Scientist: Our target is a DUF3846 domain-containing protein from Eubacteriales. The site is a largely hydrophobic stretch of strands, bordered by loops and a helix, and the binder is a nanobody.

Target: MNNNMMTVLLVQPGKYPVEITMEDTLQELQKQVGGTIEIVYPWPDRSVGLVCHDEGKLLGLPLNRALPEIGDAIAGNFLLCGLCDTEDGGSLCSLPPDQMAYMKQHFREPHFFIESAEGVGYFRVTPKVYDNLMGKPKKKPSREQGER

Starting nanobody: QVQLQESGGGLVQAGGSLRLSCAASGGIDPSWVLGWFRQAPGKEREFVAASFWLIDATYYADSVRGRFTISRDNAKNTVYLEMNSLKPEDTAVYYCAAMRLARRGPTDFLKVDFWGQGTQVTVSS

A model of the two together, with the target as the first chain:
Amino acid sequence: MNNNMMTVLLVQPGKYPVEITMEDTLQELQKQVGGTIEIVYPWPDRSVGLVCHDEGKLLGLPLNRALPEIGDAIAGNFLLCGLCDTEDGGSLCSLPPDQMAYMKQHFREPHFFIESAEGVGYFRVTPKVYDNLMGKPKKKPSREQGER
Amino acid sequence: QVQLQESGGGLVQAGGSLRLSCAASGGIDPSWVLGWFRQAPGKEREFVAASFWLIDATYYADSVRGRFTISRDNAKNTVYLEMNSLKPEDTAVYYCAAMRLARRGPTDFLKVDFWGQGTQVTVSS
């Protein structure tokens, strides 16, 4: 018995989005997101569902991308899927090619977040700069070589 | 202790320019990230620009990129915001901010530790 496959966009903190192919099952959605999921619909005119962790901020997952469209930000991995009508009602499906292209550009650059009591800000960075600002270990430059 | 004093706000016509200054004192050194936020009436305070002195890097909110320039003079412990091509939507109180990297679990982020008192910028149509 074959499960239906769908092609969707995976967006991860600090990374460029990647197109992936996966089974359209709850188990595979939960695997990509890292736990229990919720689906939000930030763009009412696009037939696109955003699948994310339903408690990502409470669990302390890193903030991924700001969504000014709904005044919020998503924590942890998320997927962008198509929304399709089926004989049994609506379901998640492949992201149509035009939406795939749009969303790859829209979410291309990682966001680095600024937190305060007055609100949350962000700015766009490359994955390399993101990793550097996130304090990941870097190889120490050699003083004999005069690097950096 | 830490004080951030903004100046340079005022009234300007759309399309005009303005330069804001923020003098920092009370223990702010080059490792601090200095920047600007703004708050329009009835809205949340939003990020505008940040200057990372130690890595010689500047970053901007999407709404101001290409129009605003942040710069920093560490000898004077002062950060500047040059605002060009101003629009009525830029009308807000502009706040200087002092920020440091903070960690929550495996994740670093910038945290605003200190604010200035703000300076009003009004852009007329």

Colleague: Every structure and binding outcome here is computed, and none is measured. Numbering runs sequentially along each chain, with no antibody scheme. Each candidate is compared with the template, the best design so far.

Scientist: Does V112R, in CDR3, do anything to binding?

Colleague: Yes, it is predicted to weaken it greatly. Binder V112 pairs its backbone with target E115 and rests against target S116. The candidate has no reliable pose, so I can only infer that a long, charged arginine disturbs that pairing.

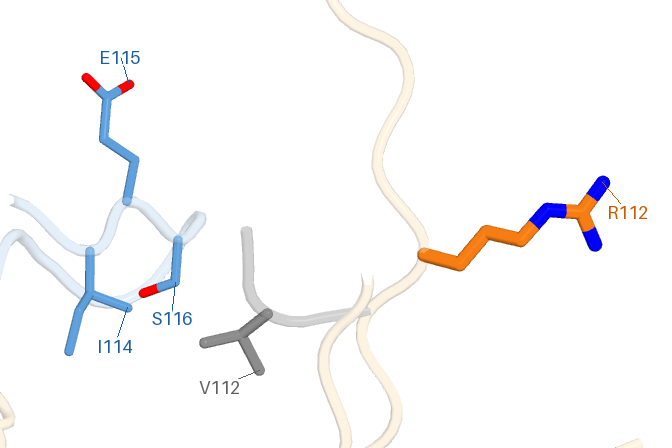
V112R is overlaid on the template's pose near target I114, E115 and S116, with the old side chain gray, the new one orange and target residues blue. Dashes in these pictures mark polar contacts in a single prediction; the text goes by what most predictions agree on, which may be fewer bonds.

Scientist: Is binding diminished with T107I and L110F together, both in CDR3?

Colleague: Yes, severely, in the prediction. Binder T107 touches target P62, while binder L110 lies against target I114 and F123 and makes backbone hydrogen bonds with target F113 and E115. No dependable pose emerges. Phenylalanine may be too bulky, but the mutations' effects can't be separated.

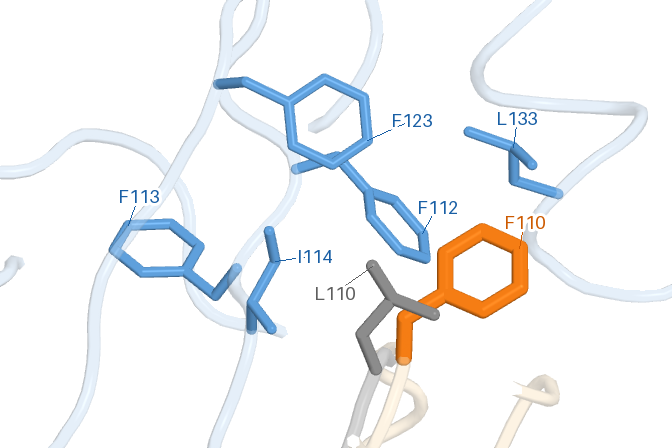
L110F is shown with target F112, F113, I114, F123 and L133.

Scientist: Is L110D predicted to bind more strongly?

Colleague: No, far more weakly, and its placement is uncertain. Putting a charge where leucine meets the target's oily I114 and F123 is probably costly.

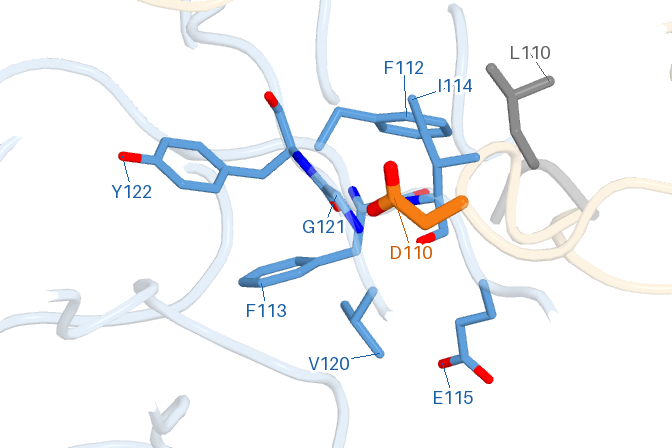
L110D is overlaid on the template's pose near target F112, F113, I114 and E115.

Scientist: Does binding get worse or better with K111L, next along CDR3?

Colleague: Much worse, the prediction says. Binder K111 only grazes target E115, and the candidate can't be placed with confidence. That faint contact doesn't explain so large a loss.

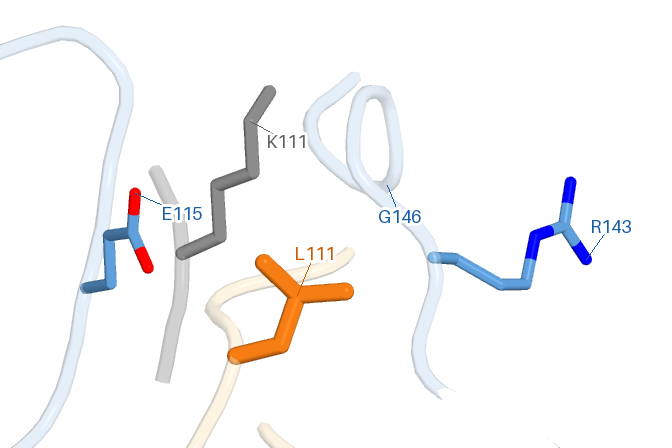
K111L is shown with target E115, R143 and G146.

Scientist: Does T107N affect binding at all?

Colleague: Yes, it strengthens predicted binding. Asparagine keeps threonine's contact with target P62 and adds a hydrogen bond to the backbone of target L63. Its longer polar side chain may suit this loop, though the bond need not be the cause. This becomes the template.

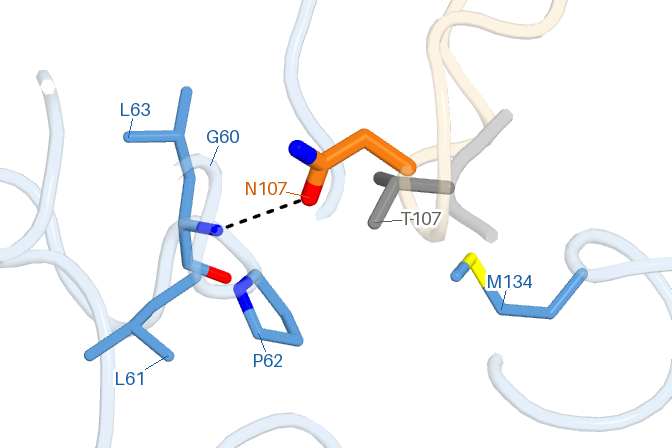
T107N is shown with target G60, L61, P62 and L63.

Scientist: Is binding diminished by D108T, also in CDR3?

Colleague: No, it is predicted to be enhanced. Both side chains touch target M134, and a small, uncharged threonine plausibly suits that hydrophobic neighbor better than aspartate. The template now carries T107N and D108T.

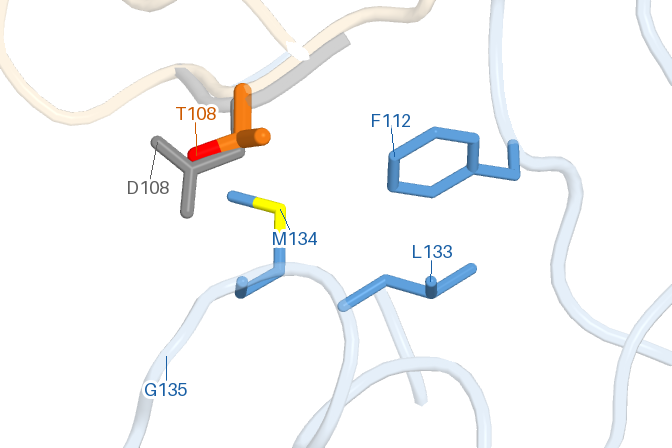
D108T is shown with target F112, L133, M134 and G135.

Scientist: Is P30S, in CDR1, predicted to bind more strongly?

Colleague: No, it appears comparable. Neither proline nor serine makes lasting contact with the target, which probably explains it. The template stays.

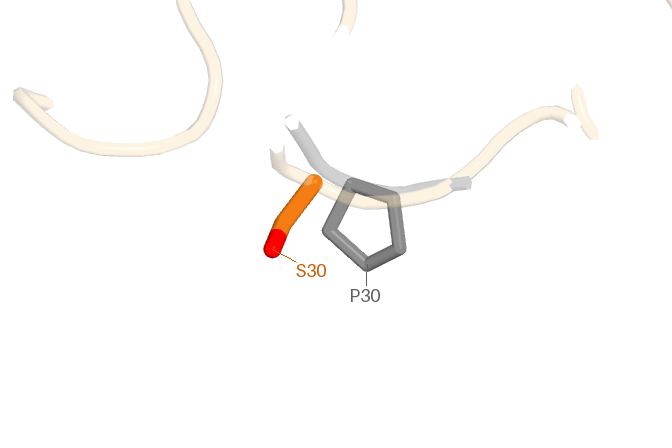
P30S is shown with no target residue close enough to draw.

Scientist: Is binding worse or better with L110V?

Colleague: Worse, by prediction. Valine keeps the backbone bonds and the contacts with target I114 and F123, and even touches target F112. The contacts don't explain the loss; perhaps a shorter side chain fills the space less snugly.

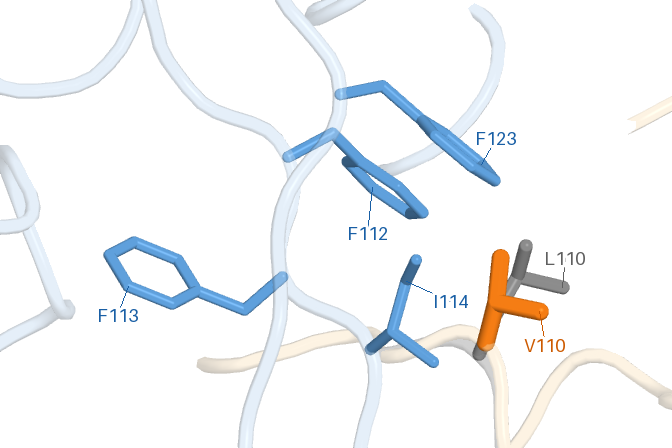
L110V is shown with target F112, F113, I114 and F123.

Scientist: Does F52Y, in CDR2, do anything to binding?

Colleague: Not really, it's computed to be neutral. Tyrosine keeps the contact with target L133 but loses target F123. The pose shifts, and binder P106 meets target G60 and P62, possibly compensating. The template keeps F52.

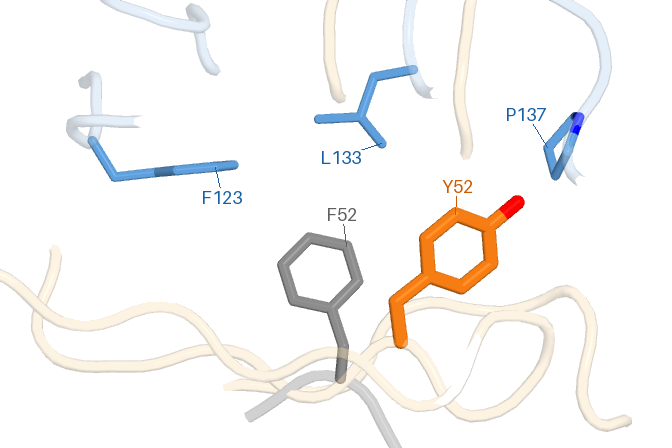
F52Y is shown with target F123, L133 and P137.

Scientist: Is binding diminished with F109T, in CDR3?

Colleague: No, predicted binding is about level. Phenylalanine leans on target E115; threonine also does, hydrogen-bonds to it and touches target F113. Elsewhere, binder R65 nears the similarly positive target R124. The ring seems dispensable, but the mutation isn't kept.

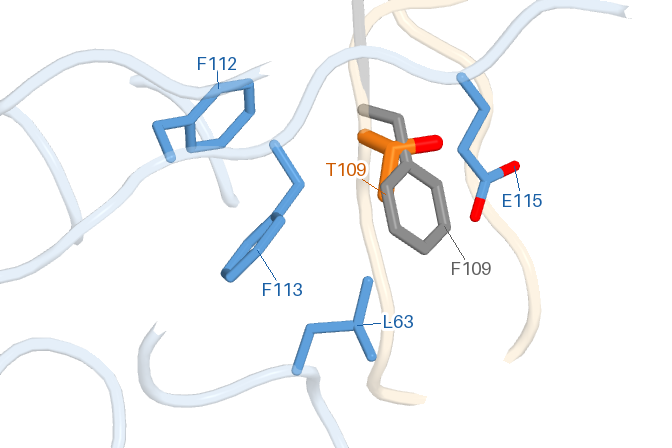
F109T is shown with target L63, F112, F113 and E115.

Scientist: Is N107S expected to bind more strongly?

Colleague: No, about equally. In this template, asparagine touches target P62 and bonds to the backbone of target L61 and L63. Serine only brushes the target, and binder R65 again approaches target R124. Those hydrogen bonds therefore seem inessential, leaving asparagine's earlier gain unexplained. Binder N107 stays.

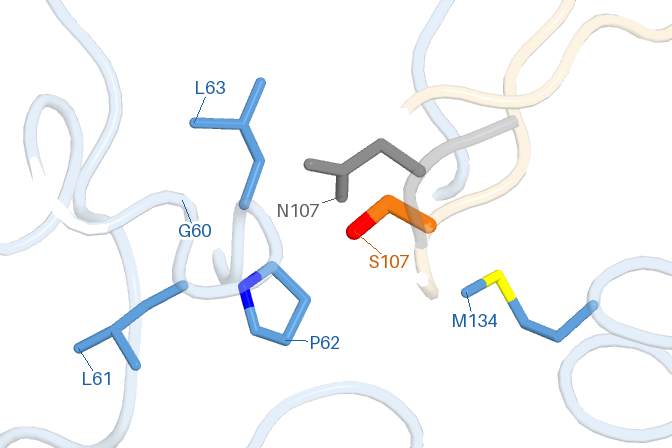
N107S is shown with target G60, L61, P62, L63 and M134.

Scientist: Does binding get worse or better with T108L?

Colleague: Worse, as modelled. Leucine retains target M134 and adds target F112, while binder Y59 reaches target V129. Extra contacts evidently don't guarantee improvement. Since threonine beats both aspartate and leucine, this position may prefer something small and uncharged.

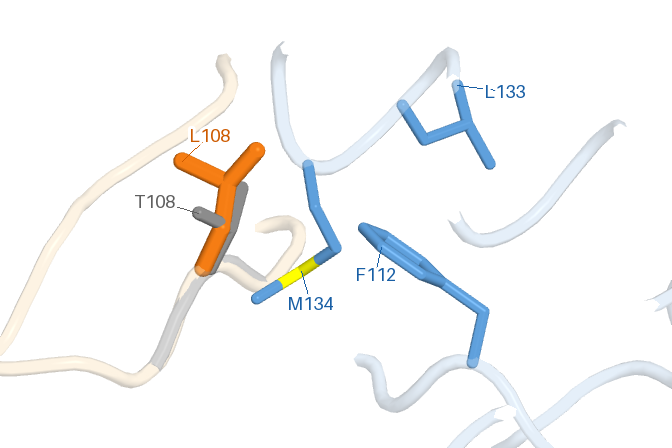
T108L is shown with target F112, L133 and M134.

Scientist: Do W53E and I55L together, in CDR2, change binding?

Colleague: Yes, they are predicted to strengthen it. Binder position 53 has no stable contact before or after, but L55 reaches target L133, which isoleucine did not. Binder L101 and T108 also meet that leucine, and binder M99 meets target I114, while binder F52 loses target F123. Better burial of target L133 may explain the gain, though neither mutation can take sole credit. Both join the template.

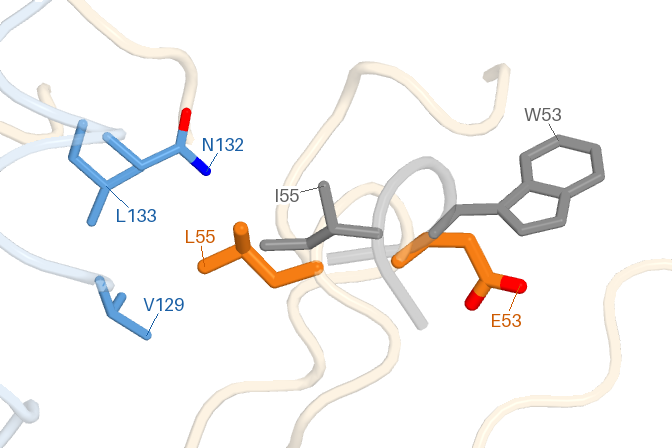
W53E and I55L are shown with target V129, N132 and L133.

Scientist: Is binding diminished with Y59V, in CDR2?

Colleague: Yes, sharply, according to the prediction. Tyrosine spans target F123 and V125, whereas valine reaches only F123. Binder M99 loses target I114, and binder T108 loses target L133. Binder F52 regains target F123 and binder R65 forms a salt bridge with target E109, but these apparently can't replace the ring's reach.

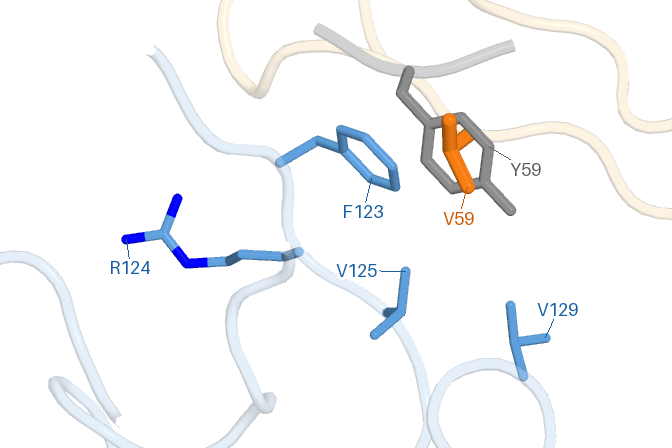
Y59V is shown with target F123, R124, V125 and V129.

Scientist: Is R104K, in CDR3, predicted to bind more strongly?

Colleague: No, it looks comparable. Arginine forms a salt bridge with target E115, while lysine keeps the charge but finds no steady partner. That bridge probably contributes little. The template is unchanged.

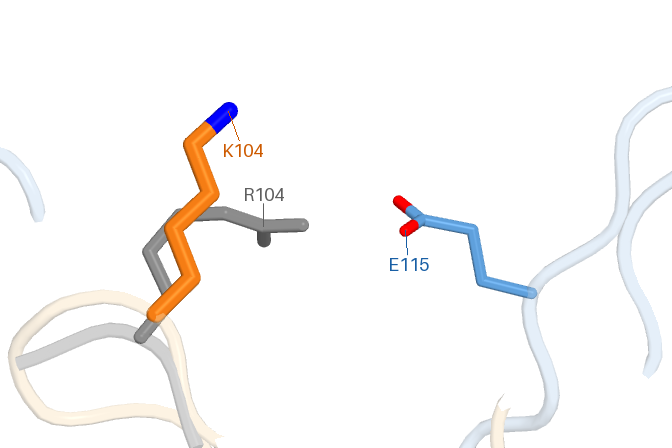
R104K is shown with target E115.

Scientist: Is binding worse or better with N107Y?

Colleague: Most likely neither, on the prediction. Asparagine here bonds to the backbone of target G60 and touches target P62; tyrosine lies against target L61 and P62. Binder R45 gains a salt bridge with target E118, and binder T108 loses target F112. This target loop seems tolerant of varied side chains, and the template keeps asparagine.

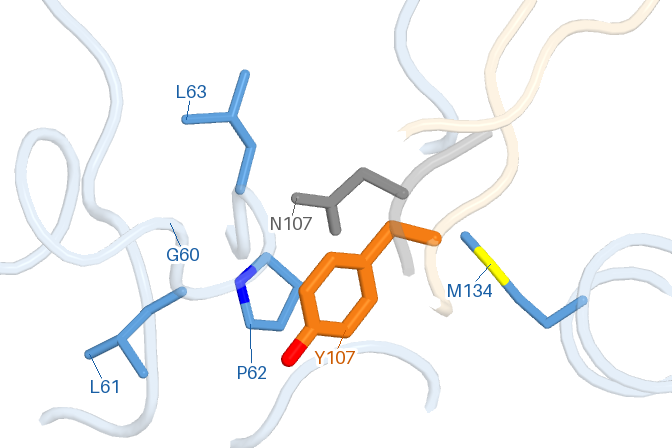
N107Y is shown with target G60, L61, P62, L63 and M134.

Scientist: Does Y59P do anything to binding?

Colleague: Yes, it weakens predicted binding. Like valine, proline holds target F123 but misses target V125. Binder F52 and D62 gain contact with target F123 and R124 respectively, while binder M99, T108 and L110 lose target I114, L133 and F112. Again, a short side chain seems unable to cover tyrosine's patch.

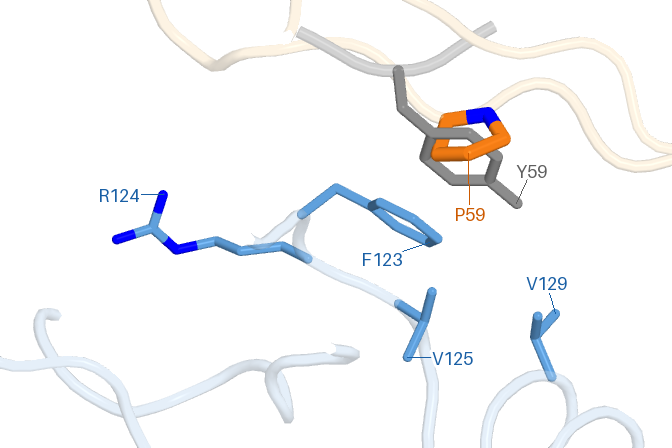
Y59P is shown with target F123, R124, V125 and V129.

Scientist: Which design comes out best overall?

Colleague: The one carrying W53E, I55L, T107N and D108T. It is predicted to bind far better than the start, with a confidently modelled interface.

Its sequence: QVQLQESGGGLVQAGGSLRLSCAASGGIDPSWVLGWFRQAPGKEREFVAASFELLDATYYADSVRGRFTISRDNAKNTVYLEMNSLKPEDTAVYYCAAMRLARRGPNTFLKVDFWGQGTQVTVSS

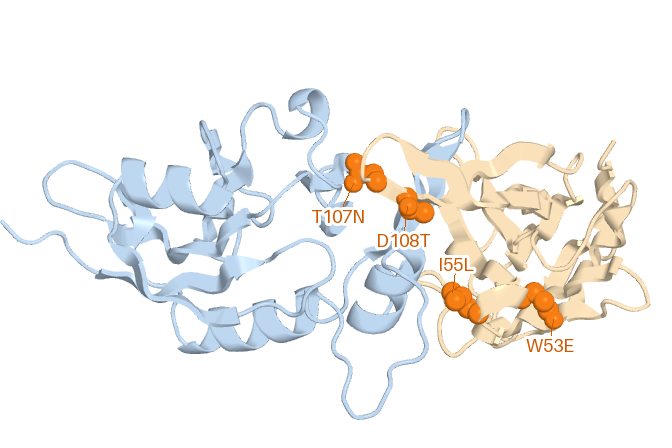
The whole final complex is shown with the target pale blue, the binder pale orange and the side chains that differ from the start as orange spheres.

Scientist: So what does this target want from a binder?

Colleague: The predictions favor a CDR3 whose backbone pairs with target F113 and E115, surrounded by well-fitted hydrophobic side chains. That means keeping binder L110, K111 and V112, and the long aromatic Y59 across target F123 and V125. They also favor a small, uncharged threonine at binder 108 beside target M134, and binder L55, introduced with E53, against target L133. The binder's framework F37 and F47 cover target I114, though no candidate tests them.

On the binder, asparagine beats threonine at 107, with serine and tyrosine comparable to it, and positions 30, 52, 104 and 109 tolerate the mutations tried. The predictions argue against charging or shortening 110, placing arginine at 112, placing leucine at 108 or 111, and shrinking 59.